Target, a flavin reductase from Hyphomicrobiales (possibly one domain of the full protein): MTQTAEFKEVFSRYPSGVVLVTTRDEDGVARGFTASSFTSVSANPPLVLACLNLSAECYPVFATAEKFAISILRPHHQELAERFAKRGVEKFVGDTFVDSHHDLPVVKDALATLICKKADHFPGGDHVIIVGEVTASLLGDPGDGMVHYQRRFWGVGDRAAS
Binder, the 81-residue starting minibinder: NSEFQEQMQALIQDMMRQFQAAAKRAKRELKKAKEKGDPEGEKEIKRRFRKALRKIQQSFIARQKALKEAFGVDDEDEDDQ

Predicted complex (target, then binder):
């Protein structure tokens, strides 16, 4: 197993939530990607981050974007998460997205939604680390969250024994 | 397979240098357009910048594919993350 393959195997064993990160280009065209490399960074100011591959089809749009939305996904969003991880496909199809109050597409039934302005960006090897300052948030209906684990998507599952 | 990893890292570093150069040019042009109050010029500069980044990416993807084939490394390109 190569060093790269072993690195990916290690992180396949790290369960993570899944988000869609979305924006519009300067012509108003919606763009986005799936991320499991999302985390909260700070409460004061409210900062989050997501990592985007520099070779990703949508990277040029996010390089110029000044704002973006983050939709936290539910287990039934598996097809959506898979679609937004691909290149060369139509991502914004069907009745899955609604426009936010901020001219950003968001997942209609997301578990939660964050509206961000881009606060900063940092190189991270073959990725960029995009830092967003949260300017608005919306809670969806209570429910299960999507987990990425062992290269598959799951729900949260049973509580750990206490 | 350390030679593969070294050559892949060199390709990534070259792509990064090209992105940074394109970003510096775009920043200079955007600053001038904003000082003139030229919003249509700003849109055009952003479009040109996106096209430049896409061209750099396409070159990198082709070189990455060639390198992987030369070393017999399989690849997945489903991940747009």
């Amino acid at each position: 197993m190569t060093q790269t393959a072993e690195f990916k195997e290690v992180f396949s064993r790290y369960p993570s939530g899944v988000v869609l990160v979305t924006t519009r280009d300067e012509d108003g065209v919606a763009r986005g990607f799936t991320a499991s490399s999302f985390t909260s960074v700070s409460a004061n100011p409210p900062l989050v981050l997501a990592c985007l591959n520099l070779s990703a089809e949508c990277y040029p749009v996010f390089a110029t974007a000044e704002k973006f939305a983050i939709s936290i996904l539910r287990p039934h969003h598996q097809e959506l998460a898979e679609r937004f991880a691909k290149r060369g496909v139509e991502k914004f199809v069907g009745d899955t997205f609604v426009d936010s109050h901020h001219d950003l597409p968001v997942v209609k039934d997301a578990l939660a939604t964050l509206i961000c302005k881009k606060a900063d960006h940092f190189p991270g090897g073959d990725h960029v680390i995009i830092v967003g300052e949260v300017t608005a948030s919306l809670l969806g209906d209570p429910g299960d969250g999507m987990v990425h684990y062992q290269r598959r998507f799951w729900g949260v599952g049973d509580r750990a024994a206490s | 397979n350390s030679e593969f990893q070294e050559q892949m890292q060199a390709l990534i570093q070259d792509m990064m240098r090209q992105f940074q150069a394109a970003a510096k040019r775009a920043k200079r042009e955007l600053k001038k357009a904003k000082e003139k109050g030229d919003p249509e010029g700003e849109k055009e500069i952003k479009r040109r910048f996106r096209k430049a980044l896409r061209k750099i990416q396409q070159s990198f993807i082709a070189r990455q594919k060639a390198l992987k084939e030369a070393f017999g490394v399989d690849d997945e390109d489903e991940d747009d993350q």

Flavin reductases use a nicotinamide cofactor to reduce flavins. The site on this one combined several kinds of surface. A helix offered Tyr59, Pro60, Val61, Ala63 and Thr64, next to a loop holding Leu54, Ser55 and Ala56. Acidic Glu26 and Asp27 sat in a second loop, and Gly125 and Asp126 in a third.

The starting binder met this site with two helices and its C-terminal tail. On helix 1, Met15, Met16 and Phe19 lay against the target's Leu54, Phe19 also touched Tyr59, and Ile12 reached Asp126. On helix 2, Arg47 formed a salt bridge with Asp27 and Arg50 formed one with Glu26, while Phe49 covered Ala63 and Thr64. Further along that helix, Leu53 met Pro60, and Gln57 hydrogen-bonded to the backbone of Leu54 and Ala56. In the tail, Asp80 paired with Lys91.

Nothing here was tested at the bench: the structures and the effects on binding alike are a model's predictions. Each mutant was compared with the template, meaning the best design up to that point.

### Mutant 1: p.Gln81His

This swap, at the last residue of the binder's tail, was predicted to be tolerated, with binding about level with the template. Gln81 had made only loose contact with a group of target residues that included Thr34, Ala35 and His127. His81 settled more closely against Thr34 and Ala35, and the neighboring binder residue Asp79 came up against Ala85. The closer contact brought no predicted gain, perhaps because it lay at the end of a chain. The starting design remained the template.

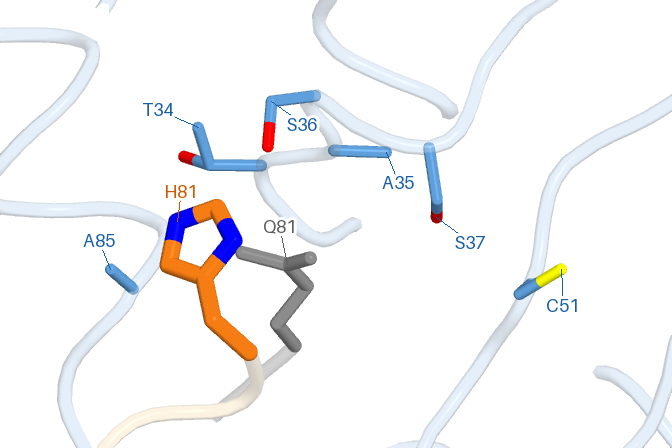
Close-up of p.Gln81His near target residues Thr34, Ala35 and Ala85, with the old side chain in gray, the new one in orange and the target's residues in blue. The close-ups each come from a single predicted structure, whose polar contacts are dashed; the text counts only contacts that most of the models share.

### Mutant 2: p.Arg47His

On helix 2, this swap was predicted to leave binding essentially unchanged. Arg47 had held the target's Asp27 through a salt bridge. His47 kept a hydrogen bond to Asp27 and also lay against Glu26, while the binder's Lys43 formed a new salt bridge with Asp27. In the tail, Asp80 lost its contacts with Glu57 and Arg87. Continued polar contact with Asp27 may be why the loss of arginine cost so little. The template did not change.

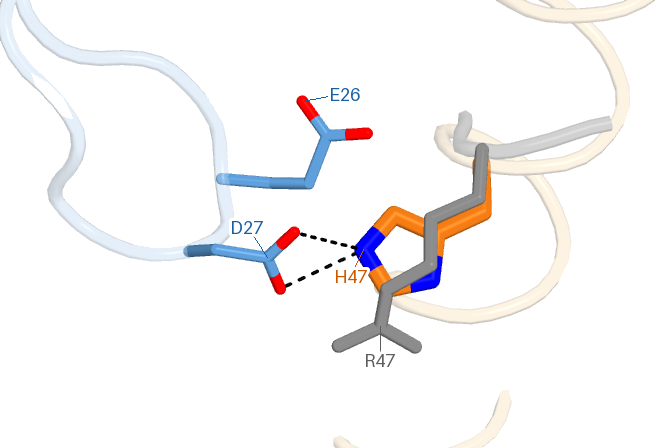
Close-up of p.Arg47His beside target residues Glu26 and Asp27.

### Mutant 3: p.Gln57Tyr

This swap, toward the far end of helix 2, was strongly disfavored by the calculation. In the template, the Gln57 side chain hydrogen-bonded to the backbone of the target's Leu54 and Ala56 and rested against Ser55 and Pro60. With Tyr57, the model could not place the binder with confidence, so there were no new contacts to interpret. The larger aromatic ring may not have fitted where the amide had been. The starting design was kept.

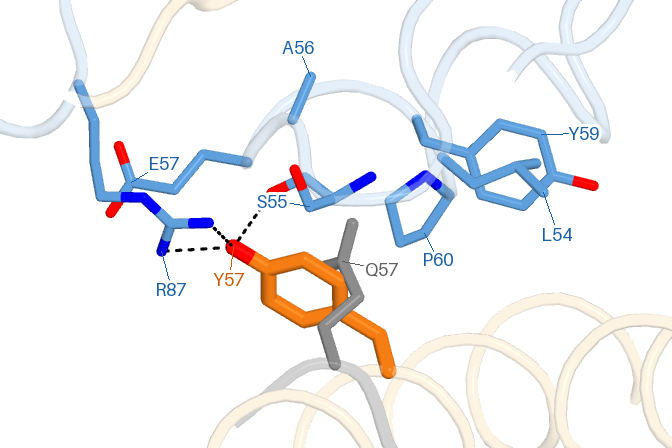
Close-up of p.Gln57Tyr near target residues Leu54, Ser55, Ala56 and Pro60.

### Mutant 4: p.Phe19Met

On helix 1, this swap was predicted to improve binding by a large margin. Phe19 had lain against the target's Leu54 and Tyr59, and Met19 touched the same two residues. Nearby, the binder's Met16 lost its contact with Leu54. Methionine is also nonpolar, which fits the contacts being kept, but the contacts do not explain why the predicted gain was so large. p.Phe19Met was carried forward, and the design bearing it became the template.

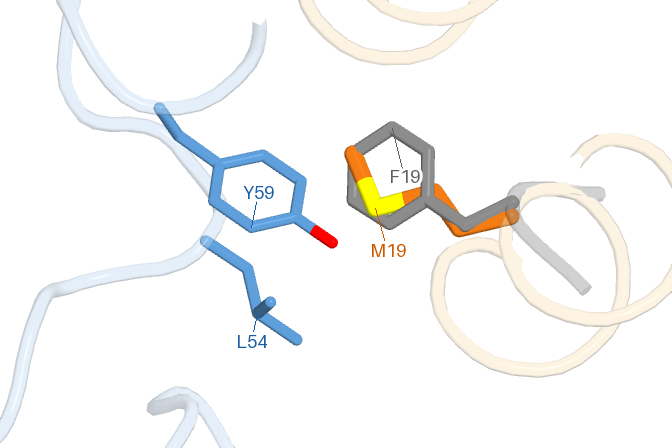
Close-up of p.Phe19Met against target residues Leu54 and Tyr59.

### Mutant 5: p.Phe49His

Made on the Met19 template, this helix 2 swap was predicted to impair binding. Phe49 had covered the target's Ala63 and Thr64; His49 kept only Thr64. Elsewhere, the binder's Lys46 lost a salt bridge with Glu26, Lys34 gained one with Glu66, and Glu42 came close to Glu66, a pairing of like charges. The likeliest reason for the poorer prediction is that histidine, smaller and more polar than phenylalanine, suited the nonpolar surface at Ala63 less well. The template stood.

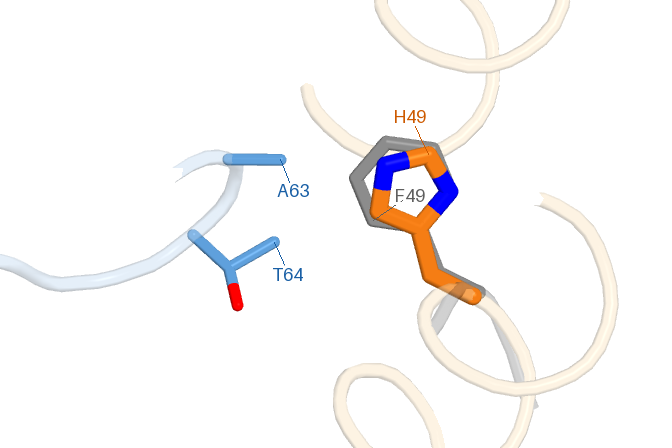
Close-up of p.Phe49His beside target residues Ala63 and Thr64.

### Mutant 6: p.Arg50His

The model rated this swap, one position further along helix 2, as badly damaging. Arg50 had combined a salt bridge to the target's Glu26 with contacts to Pro60, Val61 and Thr64. His50 still touched Pro60, and it hydrogen-bonded to that residue's backbone and to Thr64, but it no longer reached Glu26 or Val61. The binder's Lys43 and Lys46 also lost their contacts with Glu26. Losing the charge pairing probably outweighed the new hydrogen bonds. Arg50 stayed in the template.

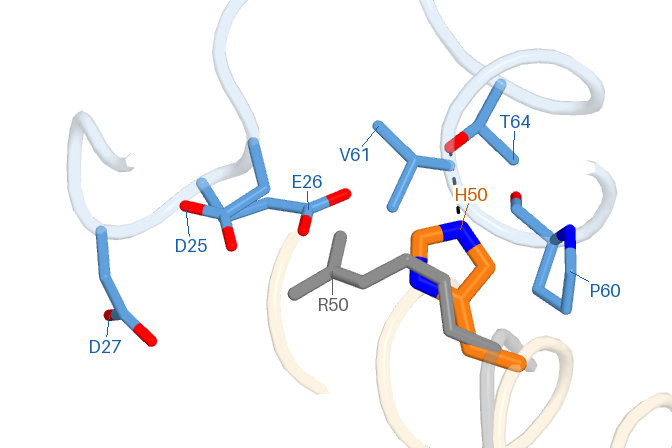
Close-up of p.Arg50His near target residues Glu26, Pro60, Val61 and Thr64.

### Mutant 7: p.Arg47Leu

This second swap at position 47 was predicted to bind worse than the template. The salt bridge from Arg47 to the target's Asp27 disappeared, and Leu47 made only slight contact with Glu26. Lys43 of the binder also moved out of contact with Glu26. Leucine has no charge or polar group to offer an acidic loop, which may explain why it fared worse here than histidine had in the earlier template. The Met19 design remained in place.

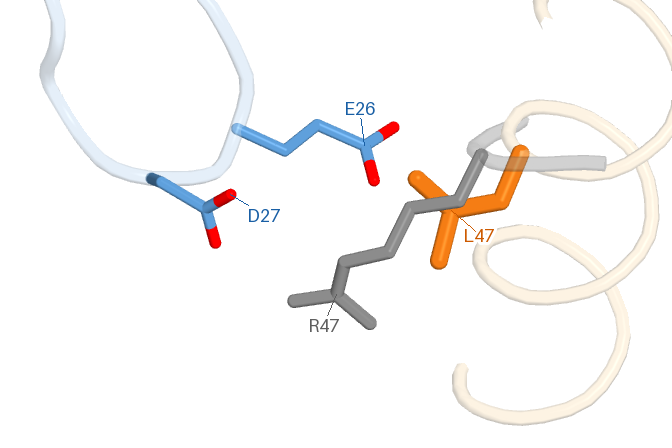
Close-up of p.Arg47Leu beside target residues Glu26 and Asp27.

### Mutant 8: p.Arg50Tyr

Binding was predicted to be far worse with this swap. Tyr50 kept the contacts with the target's Pro60 and Val61 but lost the salt bridge to Glu26 and the contact with Thr64. Some contacts appeared elsewhere, with the binder's Met16 reaching Leu54 and Pro123 and Ile61 reaching Ser55. Others went: Met19 left Leu54, and Lys43 and Lys46 left Glu26. As with histidine, the missing partner for Glu26 is the likeliest cause, since tyrosine kept much of the nonpolar contact. The template was unchanged.

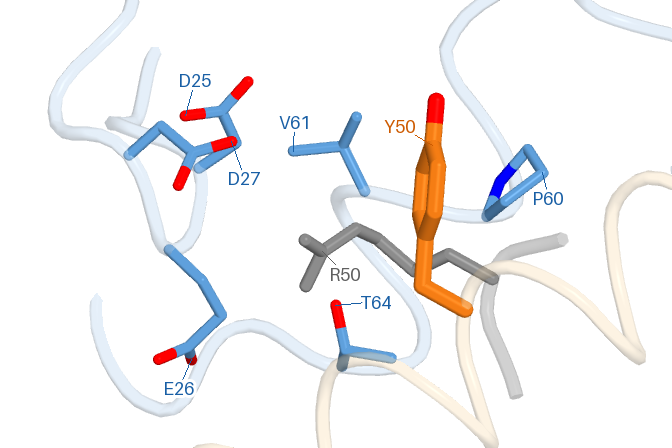
Close-up of p.Arg50Tyr near target residues Glu26, Pro60, Val61 and Thr64.

### Mutant 9: p.Met16Arg

This helix 1 swap was predicted to be advantageous. Met16 had rested against the target's Gly125. Arg16 instead lay along Leu54, and its side chain hydrogen-bonded to the backbone of Gly125. Two salt bridges were lost elsewhere: the binder's Lys46 with Glu26, and Asp80 with Lys91. The longer, polar side chain may have helped by making both contacts at once. p.Met16Arg was carried forward, giving a template with Arg16 and Met19.

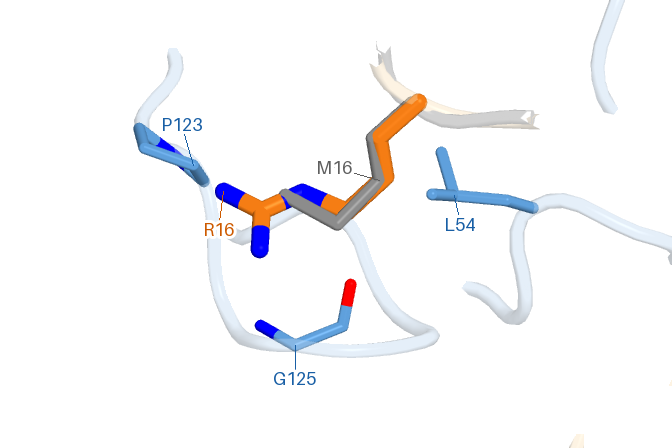
Close-up of p.Met16Arg near target residues Leu54, Pro123 and Gly125.

### Mutant 10: p.Gln81Met

Back at the binder's last residue, this swap was predicted to be neutral. Gln81 had made only faint contact with the target, whereas Met81 touched Val18, Thr34, Ser36, His148 and Phe153. Even this broader set of contacts did not shift the prediction, and the contacts themselves do not show why. The template stayed as it was.

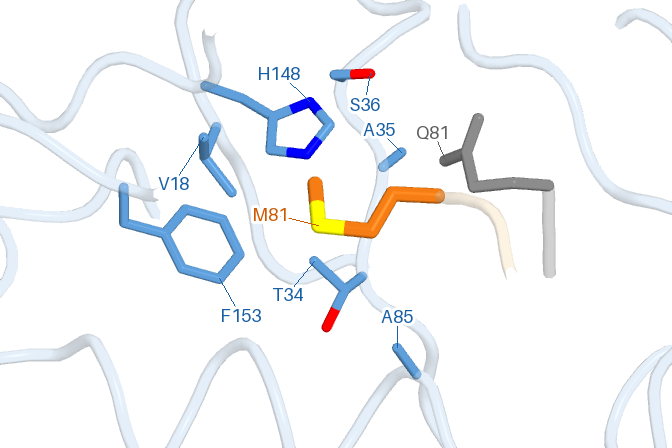
Close-up of p.Gln81Met near target residues Val18, Thr34, Ser36, His148 and Phe153.

### Mutant 11: p.Asp80Asn

The calculation neither favored nor disfavored this swap in the tail. Asp80 had rested against the target's Ala56, and Asn80 made light contact with Leu52, Asn53, Ala56 and Ala85. On helix 2, Lys46 formed a salt bridge with Glu26, and Arg50 a hydrogen bond with Thr64. The negative charge at position 80 was probably of little value here, since the template no longer had the salt bridge to Lys91. The template was retained.

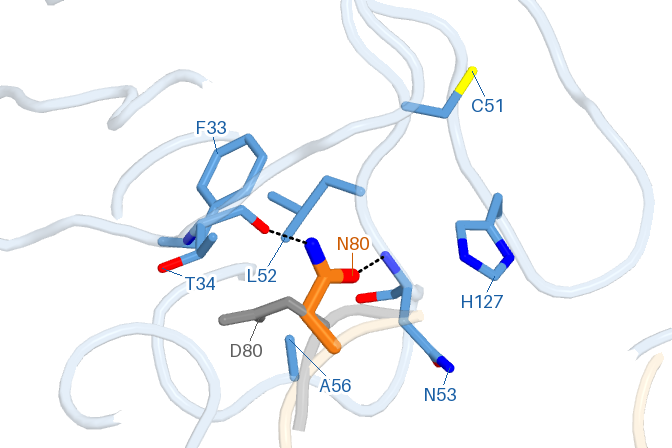
Close-up of p.Asp80Asn near target residues Leu52, Asn53 and Ala56.

### Mutant 12: p.Gln57Phe

This swap was predicted to be severely damaging. Gln57 had again been hydrogen-bonding to the backbone of the target's Leu54 and Ala56 while touching Ser55 and Pro60. With Phe57, the model gave no reliable placement of the binder, so the new contacts could not be read. Phenylalanine cannot replace the amide's hydrogen bonds, and its bulk may also have been a problem, as with tyrosine. Gln57 was kept.

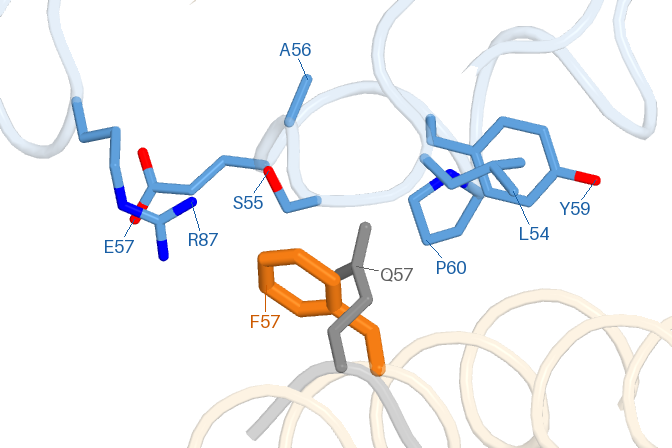
Close-up of p.Gln57Phe near target residues Leu54, Ser55, Ala56 and Pro60.

### Mutant 13: p.Asp79Asn

Predicted binding stayed level with the template after this tail swap. Asp79 and Asn79 each made only slight contact with the target's Ala85. Elsewhere in the binder, Glu76 gained a salt bridge with the target's Lys8. With so little contact at position 79, removing its charge probably mattered little. The template carried on unaltered.

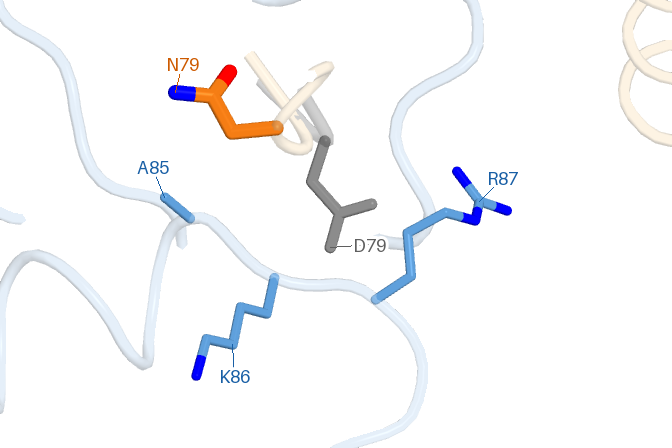
Close-up of p.Asp79Asn near target residues Ala85, Lys86 and Arg87.

### Mutant 14: p.Gln5Asp

Near the start of helix 1, this swap was predicted to be tolerated, with no clear change in binding. Gln5 had touched the target's Gln3, and Asp5 did the same. The binder's Lys46 regained a salt bridge with Glu26, without a visible benefit to the prediction. The unchanged local contact fits the neutral result. The template was not replaced.

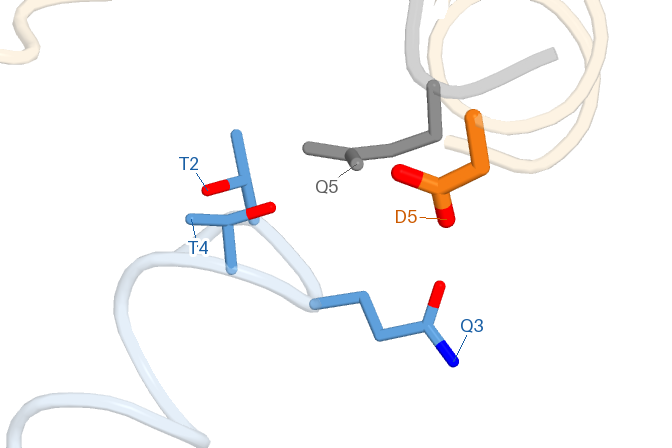
Close-up of p.Gln5Asp beside target residues Thr2, Gln3 and Thr4.

### Mutant 15: p.Lys43Asn

This helix 2 swap was predicted to make no real difference to binding. Lys43 had lain against the target's Glu26, and Asn43 kept that contact. Lysine's positive charge was apparently not essential here, perhaps because Arg47 and Arg50 already faced the acidic loop. The template again remained in place.

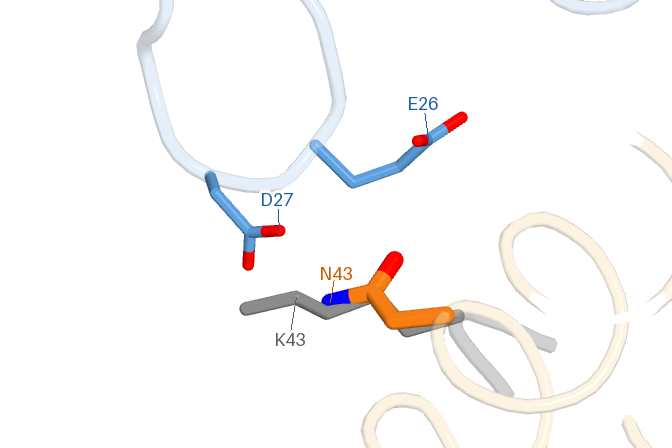
Close-up of p.Lys43Asn beside target residues Glu26 and Asp27.

### The final design

The best design overall was the template carrying p.Phe19Met + p.Met16Arg, which was predicted to bind far better than the starting binder: NSEFQEQMQALIQDMRRQMQAAAKRAKRELKKAKEKGDPEGEKEIKRRFRKALRKIQQSFIARQKALKEAFGVDDEDEDDQ

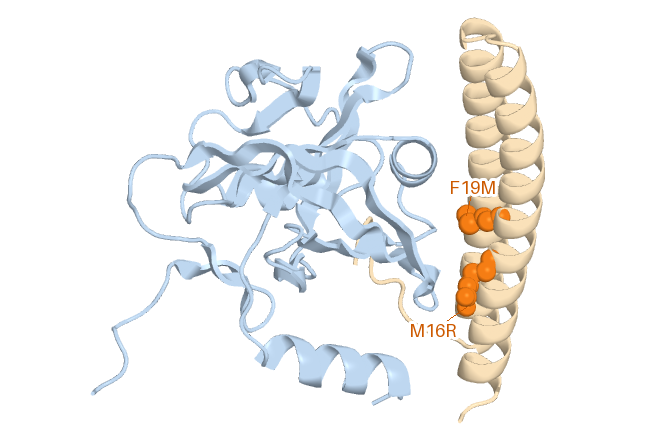
The whole final complex, with the target in pale blue, the binder in pale orange, and the side chains at positions 16 and 19 that differ from the start shown as orange spheres.

### What this target wants from a binder

The predictions favor a binder whose two helices carry the interface. On helix 1, position 19 should present a flexible nonpolar side chain to Leu54 and Tyr59; methionine was strongly preferred to phenylalanine, for reasons the contacts leave open. Position 16 favored arginine over methionine, consistent with a side chain that can both lie along Leu54 and hydrogen-bond to the backbone of Gly125. That preference was seen only with Met19 already present.

On helix 2, position 50 calls for arginine, which can pair with Glu26 while touching Pro60 and Val61. Histidine and tyrosine each kept part of that contact but not the charge pairing, and both were predicted to be far worse. Position 47 needs a polar partner for Asp27: arginine and histidine ranked alike, and leucine ranked lower, although the two replacements were tried in different templates. Position 49 favored phenylalanine over histidine against Ala63 and Thr64. Position 57 should keep glutamine, whose side chain hydrogen-bonds to the backbone of Leu54 and Ala56; both aromatic replacements should be avoided.

Positions 5, 43, 79, 80 and 81 accepted the changes tried, so they appear to offer freedom more than gains. New contacts at the tail did not improve the predictions. Nor was the salt bridge between Lys46 and Glu26 a reliable guide: it was lost in one favored mutant and gained in two neutral ones. For this target, the predictions favor protecting the central contacts on both helices before adding more at the edges.